# Tuning a minibinder against a Cordycipitaceae 3CxxC-type domain-containing protein

The surface this binder covered was mostly loop, with a short helical patch of proline, leucine and histidine and several charged side chains around it. It belonged to a 3CxxC-type domain-containing protein from Cordycipitaceae.

Target sequence: MPNIRVKSMHPLLHPRVQSLLDDENLVFTFRARYESNDDHIKDRDTRVTGKFECPNKRCRNKWSSVCIAIWIRLYHGNEYTVVVYHQRCLKCNALAKPTLDDTYEERVARCLKIWSNIKIPRENHEHKRTAPHESSRCEGCKAGHCQDY

Starting 94-residue minibinder: MSEEERERRRRFIRSFLENNPELVRAFKEAQARSKAAAQEALLDAYLLIMEAGGFSEDEMDDVALHEAQKHGKDPDYFSSAELVLQMLRELARQ

Backbone model:
Amino acid sequence: MPNIRVKSMHPLLHPRVQSLLDDENLVFTFRARYESNDDHIKDRDTRVTGKFECPNKRCRNKWSSVCIAIWIRLYHGNEYTVVVYHQRCLKCNALAKPTLDDTYEERVARCLKIWSNIKIPRENHEHKRTAPHESSRCEGCKAGHCQDY
Amino acid sequence: MSEEERERRRRFIRSFLENNPELVRAFKEAQARSKAAAQEALLDAYLLIMEAGGFSEDEMDDVALHEAQKHGKDPDYFSSAELVLQMLRELARQ
Repeated sequence: MPNIRVKSMHPLLHPRVQSLLDDENLVFTFRARYESNDDHIKDRDTRVTGKFECPNKRCRNKWSSVCIAIWIRLYHGNEYTVVVYHQRCLKCNALAKPTLDDTYEERVARCLKIWSNIKIPRENHEHKRTAPHESSRCEGCKAGHCQDY
Repeated sequence: MSEEERERRRRFIRSFLENNPELVRAFKEAQARSKAAAQEALLDAYLLIMEAGGFSEDEMDDVALHEAQKHGKDPDYFSSAELVLQMLRELARQ
């Protein structure tokens, strides 16, 4: 069957997120369960970096992105979830799932710290100033979550 | 992946947990301590299943896709970690 996923969750990355929170004595859990009716108390759209390989065997195009959209949600009891949006291949329009780098856990942990009232040094602006204007290939842009300041 | 292969992998995951009751016991004991401890036990079992079955995370998630379709859940939100969690909870009640 062709890949129909426009987004994914990555619960195996939670230990990396938690390791960045340990210095602040914060404990969170990743909500891995189905969320058709969502009672989150906070949310944030932001960007991470990573790599894609087109799943179309006739194409196999590869690209890197600094504009992978993610949607972070907080629930009561220090539960959170993260949705990572997929991108479409420029050559064949197939949906591709990203391979995420360490910006994922860095950006998620930063968000959880801010929501926990931990004072955080100002983030580097490199992603905003160097990001390409190719957002039309981003499923997060189609969902209305493309703008990240 | 075929429906037959998805069902074979689901049975493998279940059988692995049934044949390794120490993982279920560790999860049950962790659950009594805290939500975070239970999650650590879940992810430990998950990684052991991947190793034992030779499955990638994507292959595990293909099994979860089948289960999401059966139960009318959004396949983009129903992860294989939730599938394993459901099995651990069921076995811990036995």

All structures were computed, and each substitution's effect was inferred from the modelled interface rather than measured.

## Round 1: L47→F and D61→G

Together, L47→F and D61→G gave a predicted loss against the starting design. In binder helix 3, L47 had rested on target L12, whereas phenylalanine found no stable partner. In helix 4, glycine kept the backbone hydrogen bond to target R5. Poorer packing or glycine's flexibility could have been responsible.

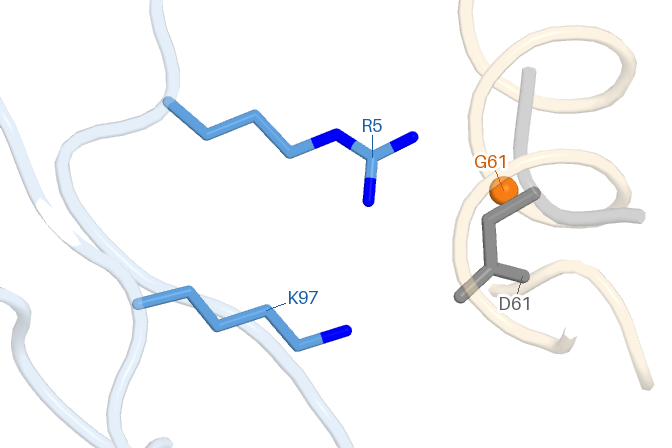
D61→G near target R5 and K97, with the old side chain in gray, the new residue in orange and the target's residues in blue. Only one of the repeated predictions is pictured each time, with dashes for its possible hydrogen bonds; the discussion ignores those that don't recur across predictions.

## Round 2: S79→D

The loop substitution S79→D was expected to reduce affinity sharply. Serine had hydrogen-bonded to the backbone of target A32, and with aspartate the binder could not be placed reliably. The site probably suited a small, neutral hydrogen-bond donor.

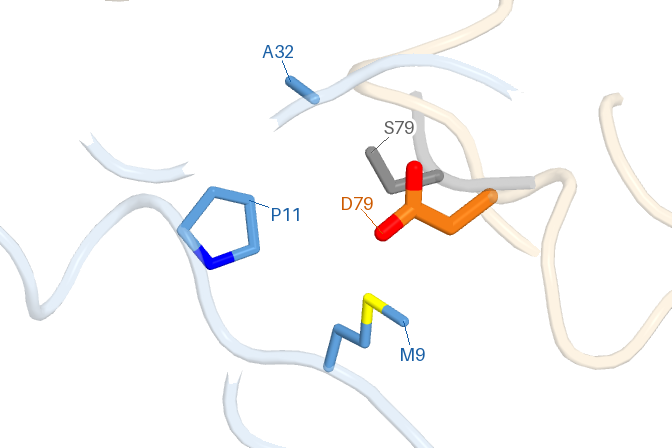
S79→D beside target M9, P11 and A32.

## Round 3: E57→L, D62→Q, D74→V and S79→W

A large predicted loss followed E57→L, D62→Q, D74→V and S79→W. Previously, binder E57 had lain against target L12, binder D74 had grazed target Y34, and binder D62 had lacked a regular partner. No dependable complex emerged. Losing the serine's hydrogen bond was a plausible cause, though it was not isolated.

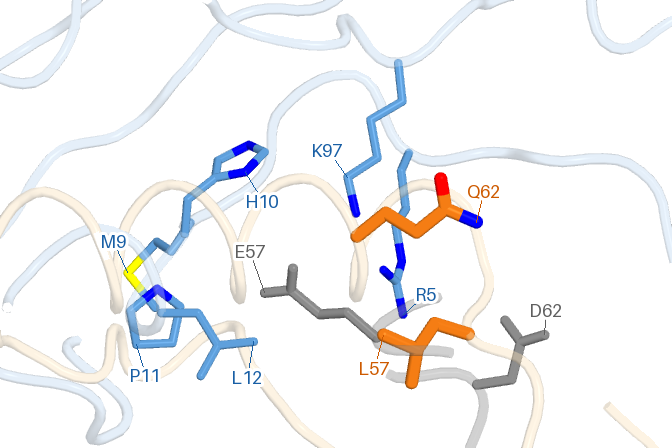
E57→L and D62→Q laid onto the earlier pose, near target R5, L12 and K97.

## Round 4: Q39→K and E57→K

Introducing Q39→K and E57→K produced a large predicted loss. Binder Q39 had hydrogen-bonded to target H14 and the target F30 backbone, while binder E57 had touched target L12. The variant's placement was uncertain. Broken hydrogen bonds or extra positive charge near an already basic surface may have contributed.

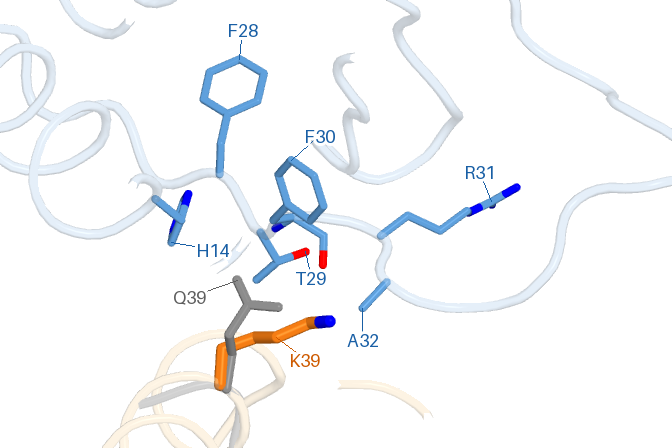
Q39→K overlaid on the earlier pose, with target H14, T29 and F30.

## Round 5: K73→V

On its own, K73→V was expected to reduce affinity. Neither residue at this loop position held a lasting target contact. Binder R89 came close to target R33, suggesting charge repulsion as an indirect cause. The starting sequence remained the best design so far.

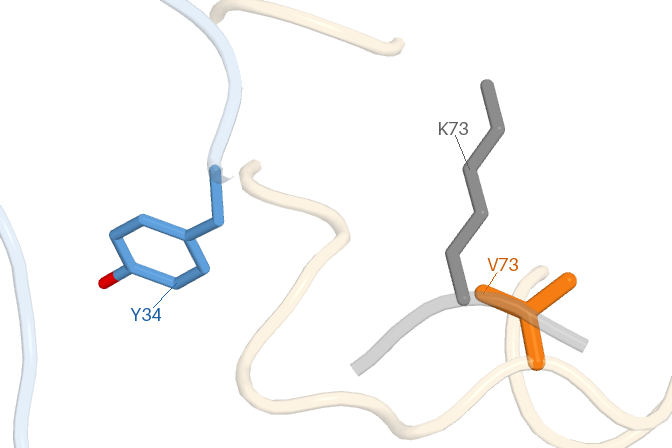
K73→V shown with target Y34.

## Round 6: Y77→Q

Y77→Q brought a predicted gain and was carried forward. Tyrosine had leaned on target K7 and M9. Glutamine instead lay against target Y34 and formed a backbone-to-backbone hydrogen bond with it, while binder S79 added a similar bond to target A32. The substitution apparently let the two loops pair more closely.

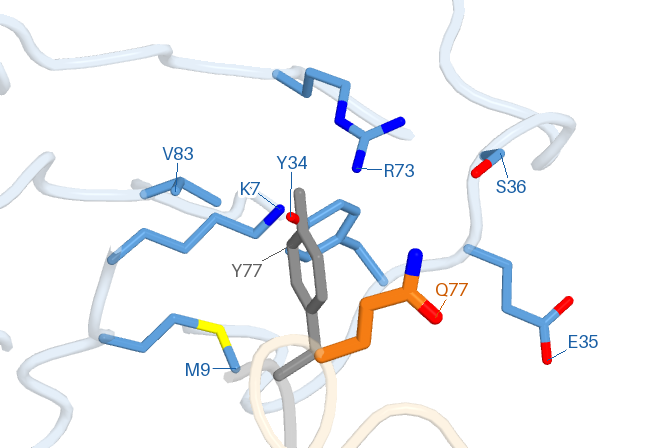
Y77→Q among target K7, M9, Y34 and S36.

## Round 7: M1→V, L47→P, D62→Y and Q77→I

Against the new best design so far, M1→V, L47→P, D62→Y and Q77→I amounted to a large predicted loss. Isoleucine touched target K7, M9 and Y34, but both backbone bonds from round 6 disappeared. Proline still reached target L12, although it may have strained helix 3. Binder V1 and Y62 made no consistent contacts. No single substitution could be blamed.

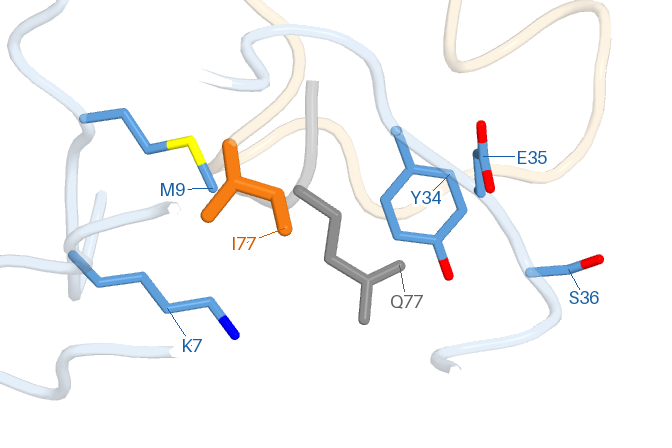
Q77→I with target K7, M9 and Y34.

## Round 8: E59→D and K73→V

Combining E59→D with K73→V was expected to enhance affinity, and both were kept. Binder position 59 had no stable contact before or after, but valine now sat against target R33. Binder L43 and A81 picked up target F30, while binder E82 lost a salt bridge to target R33. Given round 5, any benefit from valine probably depended on the binder's Q77, D59 or both.

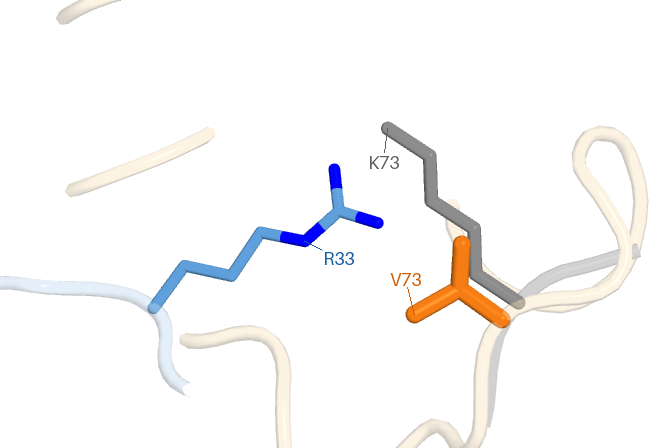
K73→V next to target R33.

## Round 9: Q77→K

With Q77→K, predicted affinity was essentially unchanged, so glutamine stayed. Lysine preserved the backbone bond and packing with target Y34, plus a hydrogen bond to target S36. Either long, flexible polar side chain seemed able to support this arrangement.

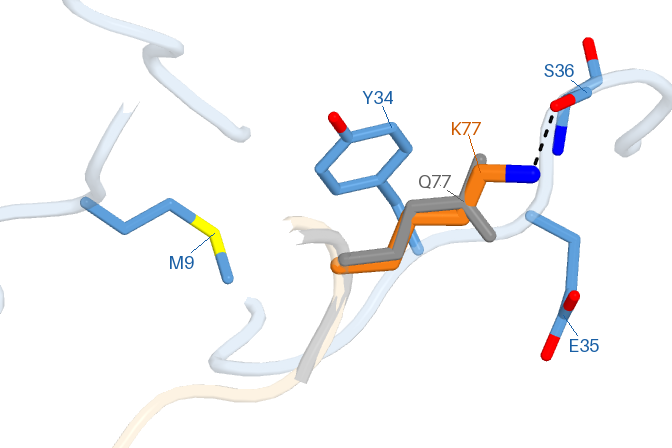
Q77→K alongside target Y34, E35 and S36.

## Round 10: S79→M

S79→M caused a large predicted loss. Methionine reached target R5, S8 and M9 but gave up serine's hydrogen bonds to target A32, and binder V73 lost its contact with target R33. As with aspartate and tryptophan, a larger side chain seemed unable to replace serine's close polar fit.

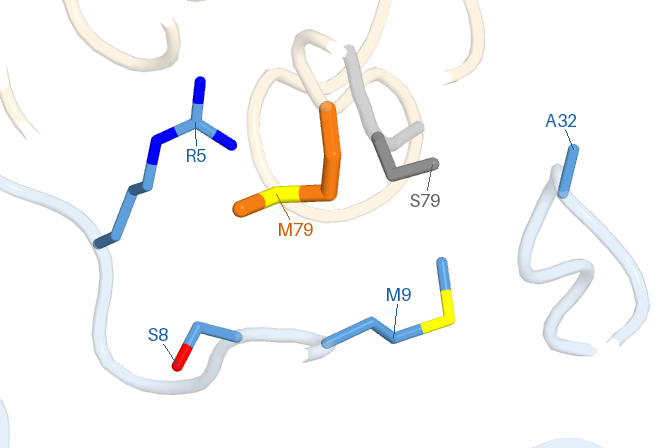
S79→M amid target R5, S8, M9 and A32.

## Round 11: K35→F

Affinity was expected to fall steeply with K35→F. This helix 3 lysine had formed a salt bridge with target E79, and the variant had no trustworthy docked position. The charge pair, which phenylalanine could not supply, likely helped anchor the helix.

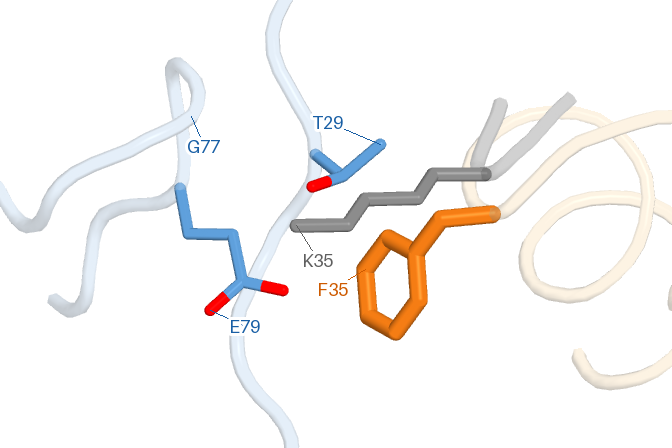
K35→F near target T29, G77 and E79.

## Round 12: D44→L, Y46→L, L65→A and E90→S

The set D44→L, Y46→L, L65→A and E90→S yielded a predicted gain, and all four joined the best design so far. Binder L46 retained tyrosine's contact with target L12, while alanine gave up leucine's contact with target R5. Binder positions 44 and 90 remained without steady partners. Binder L43 traded target F30 for target P11 and H14, suggesting a better seat on the helical patch, but the credit could not be divided.

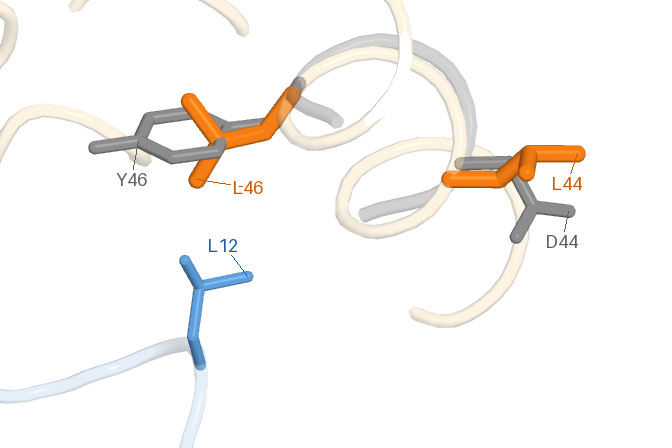
Y46→L and D44→L with target L12.

## Round 13: E82→K

Reversing a helix 5 charge with E82→K led to a large predicted loss. Lysine still touched target A32 and R33 and added target Y34, yet binder Q77 lost its backbone bond to that tyrosine. A positive charge beside the target's arginine may have disturbed the loop pairing.

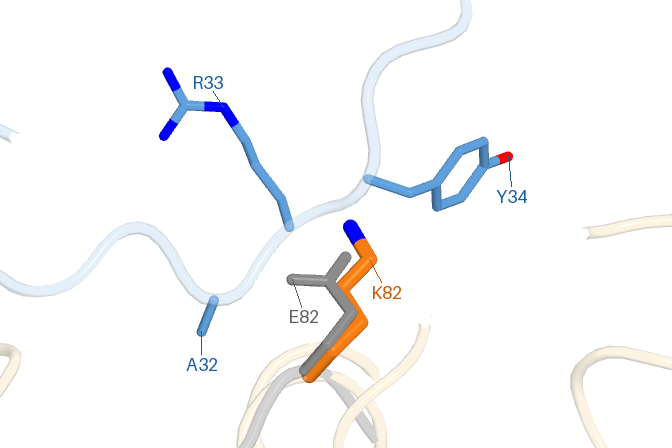
E82→K beside target A32, R33 and Y34.

## Round 14: L47→Q and D58→E

L47→Q with D58→E left the prediction about level, and neither was adopted. Glutamine still met target L12, while glutamate only brushed target K97, aspartate's former salt-bridge partner. That bridge was perhaps dispensable, or offset by new contacts such as binder L43 with target L12.

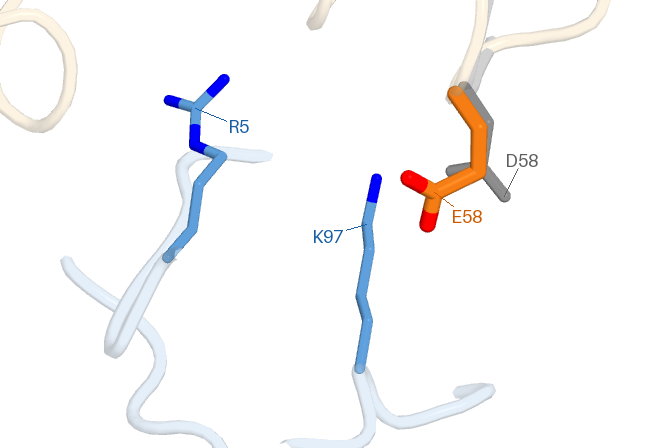
D58→E near target R5 and K97.

## Round 15: Q39→M

Q39→M made no appreciable difference to expected affinity and was not retained. Methionine lost glutamine's hydrogen bonds but still fitted against target H14, T29 and F30. Shape therefore appeared to matter more here than those bonds.

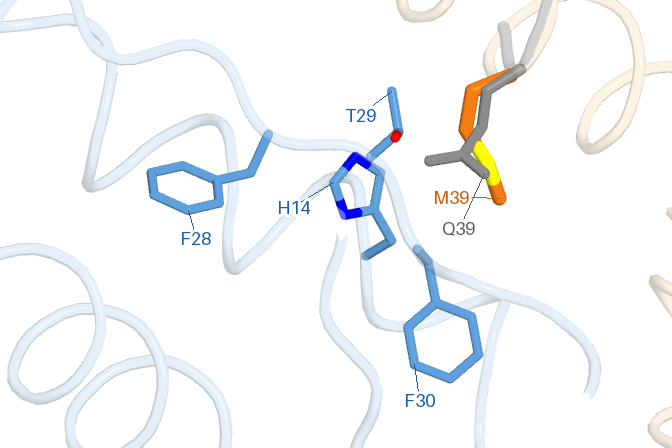
Q39→M with target H14, T29 and F30.

## The resulting design and what the target favored

The best design overall came from round 12: MSEEERERRRRFIRSFLENNPELVRAFKEAQARSKAAAQEALLLALLLIMEAGGFSEDDMDDVAAHEAQKHGVDPDQFSSAELVLQMLRSLARQ

It carried D44→L, Y46→L, E59→D, L65→A, K73→V, Y77→Q and E90→S, with a confidently modelled interface and a large predicted gain over the start.

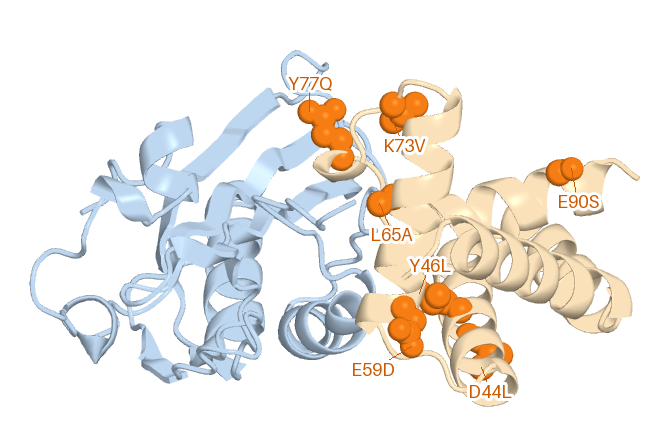
The final complex, with the target in pale blue, the binder in pale orange and side chains differing from the start as orange spheres.

The predictions favored a binder loop paired with the backbone of target A32 and Y34. On the binder, that meant a small serine at 79 and glutamine or lysine at 77, with valine at 73 favored only in combination. They also favored a positive binder residue at 35 facing target E79, and glutamate over lysine at binder position 82 beside target R33.

Binder leucines 43, 46 and 47 covered the target's helical patch, while position 39 accepted a long, neutral glutamine or methionine. The clearest things to avoid were bulk or charge at 79, phenylalanine at 35 and positive charge at 82. Paired lysines at 39 and 57 were also disfavored, as were combinations placing proline or glycine in the contacting helices.